# Mutating a minibinder against a Paenibacillus acyl carrier protein

The target is an acyl carrier protein from Paenibacillus, or possibly one domain of it: MSGNILTSEELITAVKFKVASELAIKEAFNDDADLTHYGLDSMSTVRMLVSLEEEFQVTFEDEDLLLENFRTVIKIAQLLEKRK

The starting design is an 85-residue minibinder: MSEEAKRILKFLADYLFDFYFENRELMSDEQLQILEDAVDYFEDGDYKGFLENMRRLYEEVGKKTEEKKAAEWALRKAERIYRNN

The predicted pose of the binder on its target:
Amino acid sequence: MSGNILTSEELITAVKFKVASELAIKEAFNDDADLTHYGLDSMSTVRMLVSLEEEFQVTFEDEDLLLENFRTVIKIAQLLEKRK
Amino acid sequence: MSEEAKRILKFLADYLFDFYFENRELMSDEQLQILEDAVDYFEDGDYKGFLENMRRLYEEVGKKTEEKKAAEWALRKAERIYRNN
């Protein structure tokens, strides 16, 4: 269990599942889709940040805490890779 | 405080203001005034006043909500940014 490292593809899939759950997205959406079109706002961003920290065992740095960094699955996955 | 720190602090403040506004039915008139004052403090650049009011609202209101973990997380991050900048 410990030491499992997700490939970039596996990470994208995991992030996409998490995002769909947090925003209640019921349809397919692209990895580069603008999540503000699916209801991402300041409240859902913070909820997602806390959930991502717990699930992926990362701690986001202060400079990460901007809405723009969380607007797409790709950006979220890139940030998680940077902080693992 | 740097411009980057101010942007991050605004991101956290927007969450906290929206959070308490969404929970306003749980708040007394005095607590609502504390929220209004905190918005004014933030707009005036009085980040200490803003944070003191947010901490009080967390202790009196925020920690009793289902979203208490996120509210505390946001408050602690904001306090840390202020303390370090």

The target's site runs along a helix from S42 to E54 and on through F60 to L67. It mixes greasy side chains (M43, V46, L49, V50, L65, L66) with charged ones (R47, E53, E54, D62). The binder meets it with helix 1, helix 4 and a loop.

Every structure and effect described here is computed, not measured. Each design is made from the best so far, the incumbent, and compared with it. Mutated positions belong to the binder, and the residues they touch belong to the target.

## W to F at position 73

What does a smaller ring do on helix 4? W73 lies against V46, L49, V50, E53 and L65, and hydrogen-bonds to E53.

The design is predicted to bind more tightly and becomes the incumbent. F73 keeps only V50 and L65, but the binder's F11 now reaches S42 and L67, and its K77 forms a salt bridge with D62. The smaller ring may let its neighbours settle closer.

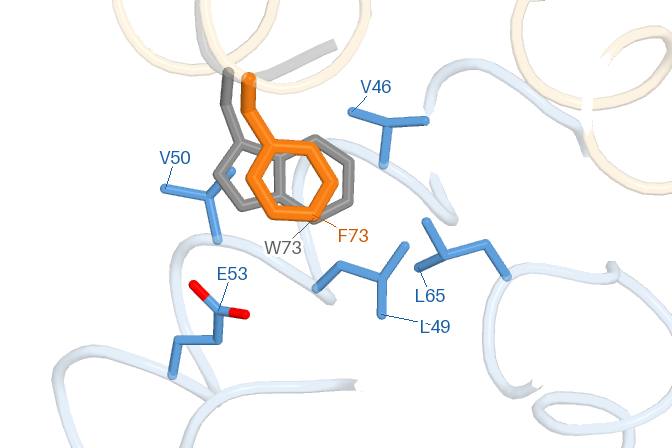
W to F at position 73 beside V46, L49, V50, E53 and L65, with the old side chain gray, the new one orange and the target's residues blue. Dashes in these pictures mark polar contacts in a single prediction; the description keeps to bonds found in a majority of the models.

## I to K at position 8, E to A at position 67

What happens when one position gains a charge and another loses one? I8, on helix 1, touches D62, L65 and L66, while E67, in the loop, forms a salt bridge with R47.

The pair is predicted to weaken binding sharply, so the incumbent stays. K8 touches only L66, A67 makes no lasting contact, and the binder's F11 loses L66 and L67. Either mutation could be responsible.

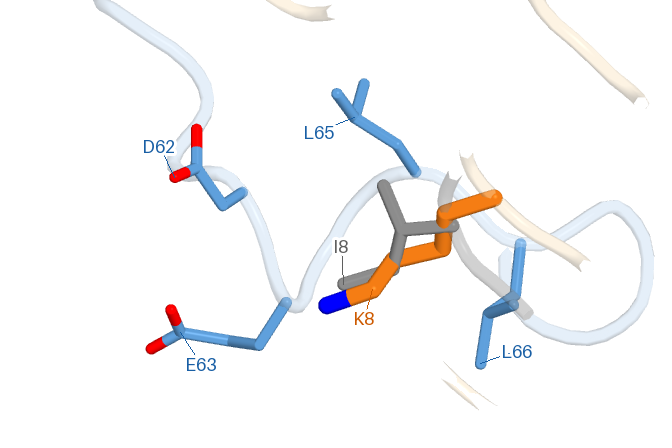
I to K at position 8, with the target's D62, E63, L65 and L66.

## F to I at position 19

Does a branched side chain suit this spot on helix 1? F19 only grazes M43.

This design is predicted to bind more weakly and is set aside. I19 rests against M43 and the binder's K69 picks up V50, so the contacts do not explain the loss.

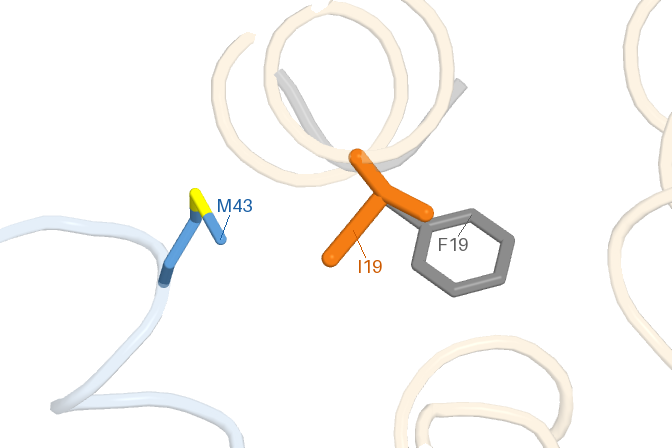
F to I at position 19, next to the target's M43.

## R to Y at position 7, F to E at position 73

How does the interface take a new ring on helix 1 and an acid on helix 4? R7 brushes L66, and F73 sits against V50 and L65.

Predicted binding is far weaker, and both mutations are dropped. The model cannot place the binder reliably. A glutamate among greasy residues and near the target's E53 is a plausible cause, though Y7 cannot be cleared.

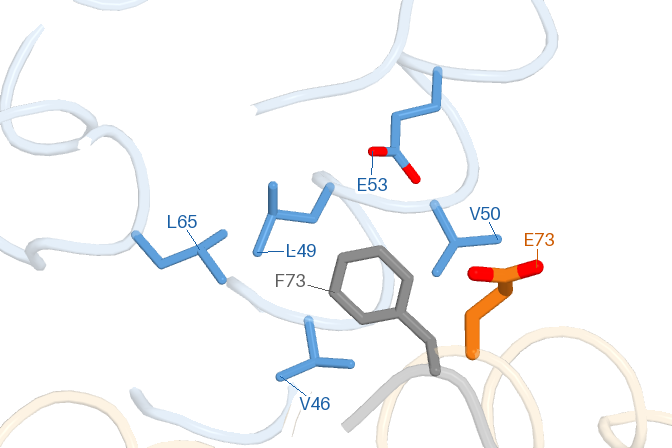
F to E at position 73, with the target's V46, L49, V50, E53 and L65.

## E to P at position 22

What does proline do here in helix 1? E22 leans on M43.

The mutation is predicted to weaken binding greatly and is not kept. No trustworthy arrangement of the complex emerges. Proline lacks the backbone NH that helices use for hydrogen bonding, so it may distort this stretch of the binder.

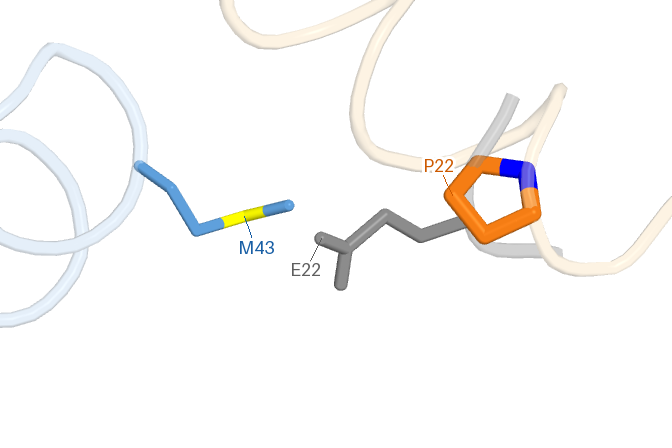
E to P at position 22, beside the target's M43.

## I to Q at position 8, R to H at position 80

How do two polar, largely uncharged replacements fare? I8 contacts D62, L65 and L66, and R80, on helix 4, forms a salt bridge with D62.

Together they are predicted to strengthen binding, and both enter the new incumbent. Q8 touches only L66, H80 hydrogen-bonds to D62, and the binder's K77 loses its bridge to D62. These thinner contacts do not account for the gain, and neither mutation can claim it alone.

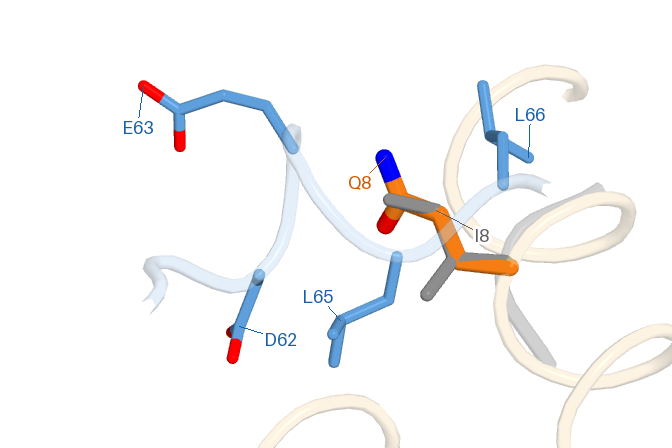
I to Q at position 8, with the target's D62, E63, L65 and L66.

## Y to H at position 15

Can histidine stand in for tyrosine on helix 1? Y15 covers S42, M43 and V46.

The design is predicted to bind more weakly, leaving the incumbent in place. H15 keeps those partners and adds a hydrogen bond to the backbone of S42, while the binder's F19 gains M43. The contacts leave the decline unexplained, a reminder that an extra hydrogen bond need not help.

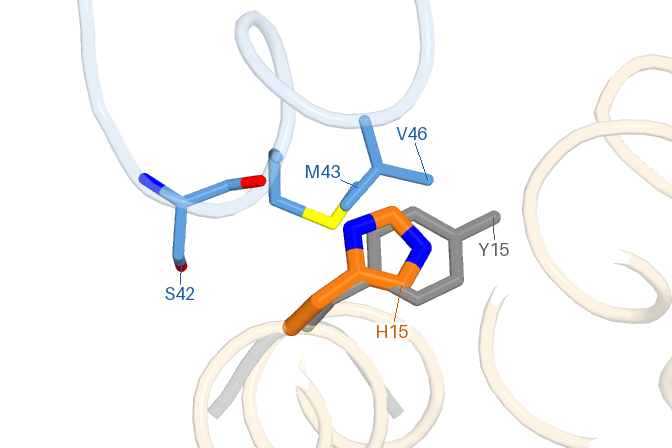
Y to H at position 15, against the target's S42, M43 and V46.

## K to R at position 77

Does it matter which basic residue sits here on helix 4? K77 hydrogen-bonds to the backbone of F60 and lies against L65.

Arginine is predicted to bind more tightly, and this design takes over as incumbent. R77 keeps both contacts and adds salt bridges with E53 and D62. Its longer reach and broad charged tip probably let it span the two acids.

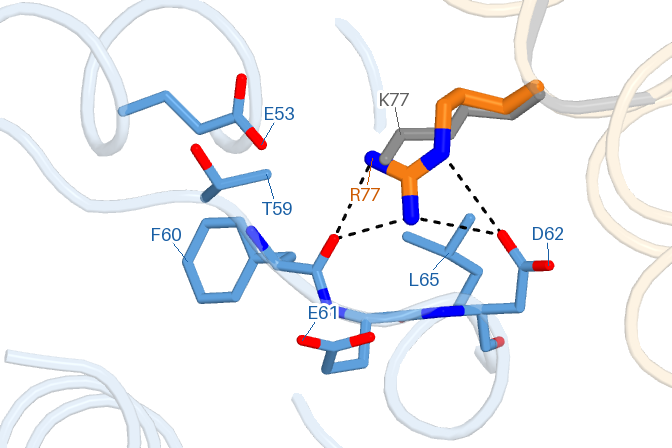
K to R at position 77, with target residues including E53, F60, D62 and L65.

## F to Y at position 73

What does a hydroxyl on this ring change? In the incumbent, F73 rests on L49 and V50.

Predicted binding is about the same, so F73 stays. Y73 keeps both contacts and hydrogen-bonds to E53, as tryptophan did. That bond may only repay the cost of pulling polar groups out of water.

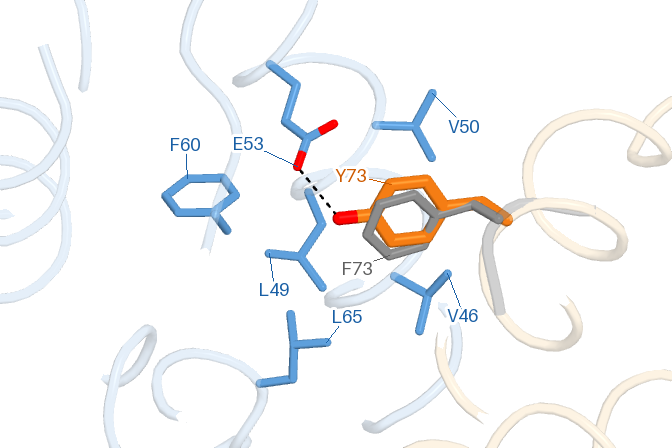
F to Y at position 73, with target residues including L49, V50 and E53.

## E to D at position 67

Does the length of the loop's acid matter? E67 lies along R47 and forms a salt bridge with it.

Predicted binding hardly moves, and the incumbent stands. D67 only skims R47, while the binder's F73 regains L65. The bridge therefore looks dispensable, at least while an acid remains here.

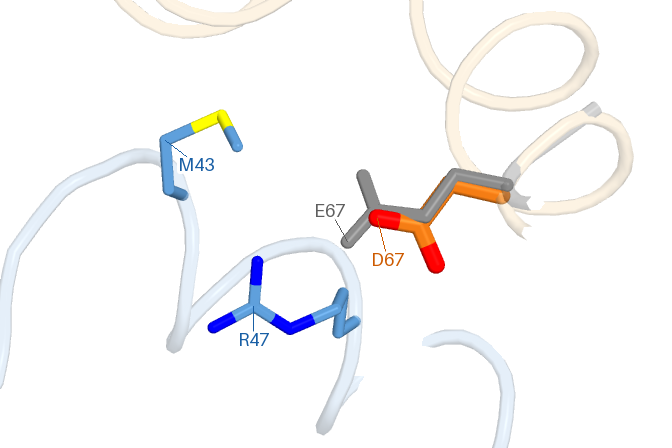
E to D at position 67, near the target's M43 and R47.

## I to D at position 81

How does an acid fare near the end of helix 4? I81 sits against D62.

The design is predicted to bind much more weakly and is discarded. D81 has no stable partner, and helix 1 shifts its grip: the binder's Q8 and L12 gain L65, but its F11 loses V46 and L49. Repulsion from the target's D62 may unseat the binder.

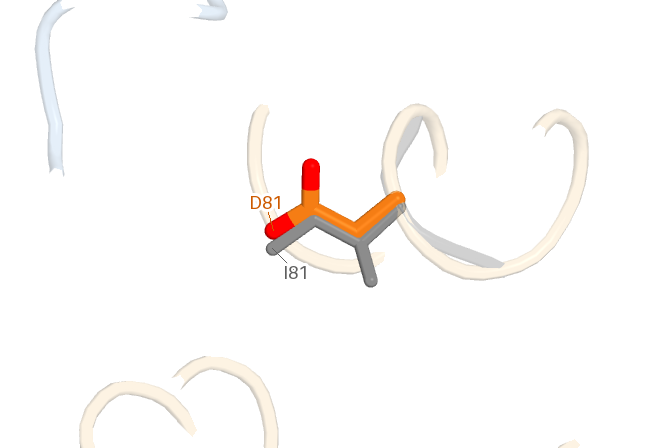
I to D at position 81, with the old binder laid onto the new pose and no target residue close enough to draw.

## I to W at position 81

What about a large aromatic at the same spot? Again, the isoleucine's partner is D62.

Tryptophan is predicted to weaken binding severely, so I81 remains. W81 still touches D62, and the contacts reveal no cause. Taken with the aspartate result, this suggests a position that needs a nonpolar side chain of modest size.

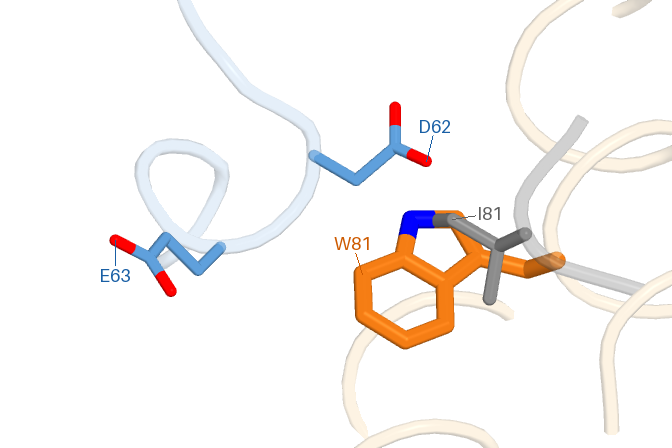
I to W at position 81, beside the target's D62 and E63.

## Y to S at position 15

What happens with no ring here at all? Y15 spans S42, M43 and V46.

The design is predicted to bind about as tightly as the incumbent, which is retained. S15 touches S42 and M43 but not V46, and the binder's D18 loses M43. Since serine is tolerated, lost bulk is unlikely to explain the histidine result.

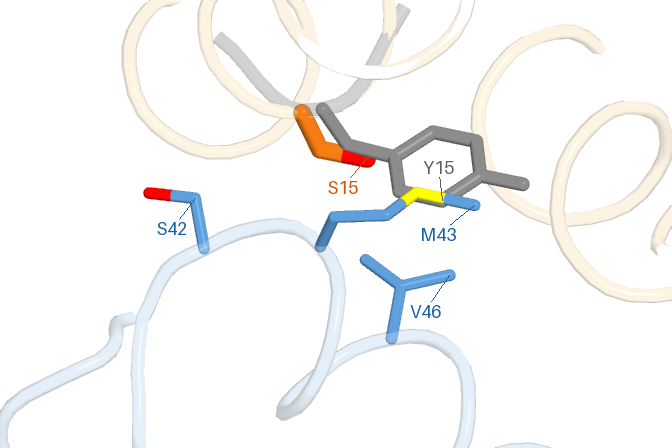
Y to S at position 15, with the target's S42, M43 and V46.

## R to Q at position 77

Can a neutral polar side chain do arginine's job? R77 bridges E53 and D62, hydrogen-bonds to the backbone of F60 and touches L65.

The mutation is predicted to weaken binding by a wide margin and is rejected. Q77 holds on to L65 alone. With arginine ahead of lysine and glutamine far behind arginine, a far-reaching positive charge seems to be what this acidic patch rewards.

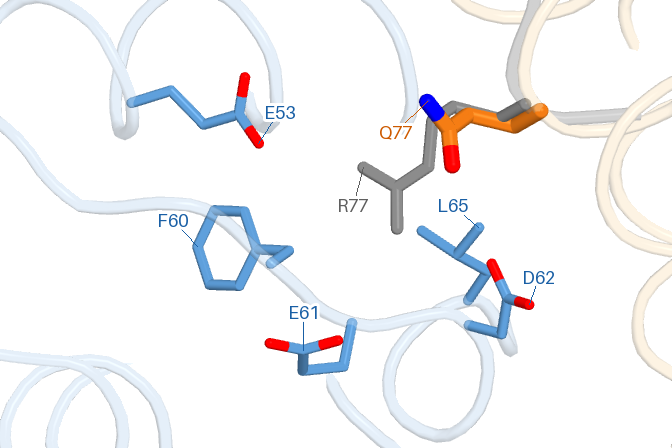
R to Q at position 77, with the target's E53, F60, E61, D62 and L65.

## R to E at position 7

What does reversing a charge on helix 1 do? R7 makes only glancing contact with L66.

Predicted binding is essentially unchanged, and R7 is kept. E7 is just as distant, so this position is probably too peripheral for charge to matter.

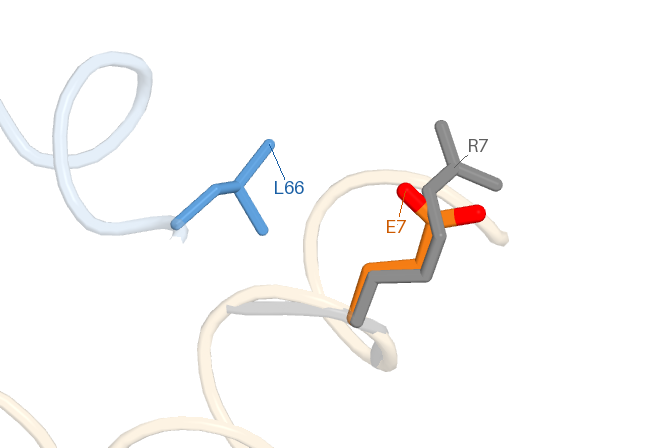
R to E at position 7, near the target's L66.

## D to K at position 14

And a reversal in the other direction, further along helix 1? D14 scarcely reaches S42.

The design is predicted to bind about equally well, so the incumbent holds. K14 lies against S42 and the binder's F73 picks up L65, but these contacts apparently add little.

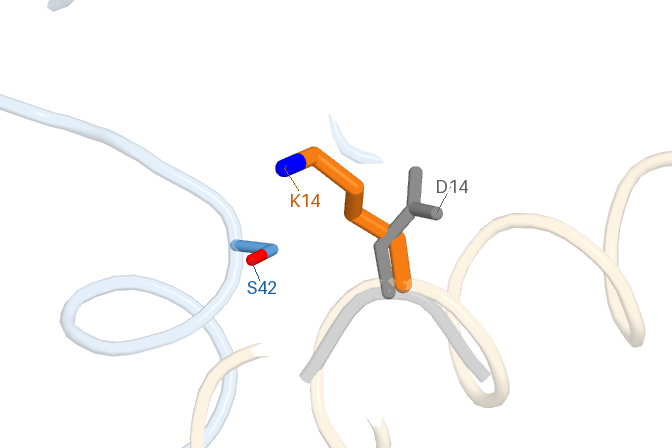
D to K at position 14, next to the target's S42.

## What this target wants

The best design overall carries F73, Q8, H80 and R77. It is predicted to bind far more tightly than the start, with a confidently modelled interface.

Its sequence is: MSEEAKRQLKFLADYLFDFYFENRELMSDEQLQILEDAVDYFEDGDYKGFLENMRRLYEEVGKKTEEKKAAEFALRRAEHIYRNN

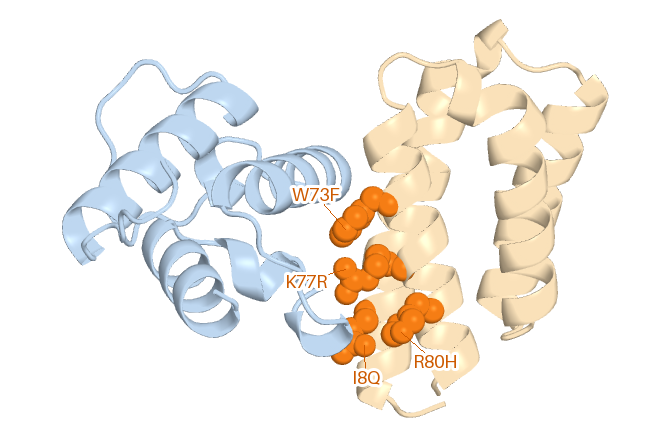
The final complex, with the target pale blue, the binder pale orange and the side chains that differ from the start as orange spheres.

The predictions favor a greasy center with well-placed polar groups around it. The binder's F11, never mutated, spreads across the target's V46, L49, L65, L66 and L67. Beside it, position 73 does best with phenylalanine or tyrosine over L49 and V50, rather than tryptophan.

At the target's acidic patch, the predictions favor arginine at binder position 77, linking E53, D62 and the backbone of F60. Isoleucine at 81 and the pair Q8 and H80 also gather around D62. The binder's K69 keeps an untested salt bridge with E54.

Positions 7 and 14 accept charge reversal, 67 takes either acid, and 15 takes tyrosine or serine. The predictions argue against proline at 22, glutamine at 77, aspartate or tryptophan at 81 and, less strongly, histidine at 15 or isoleucine at 19. They also disfavor K8 with A67 and Y7 with E73, though only as pairs.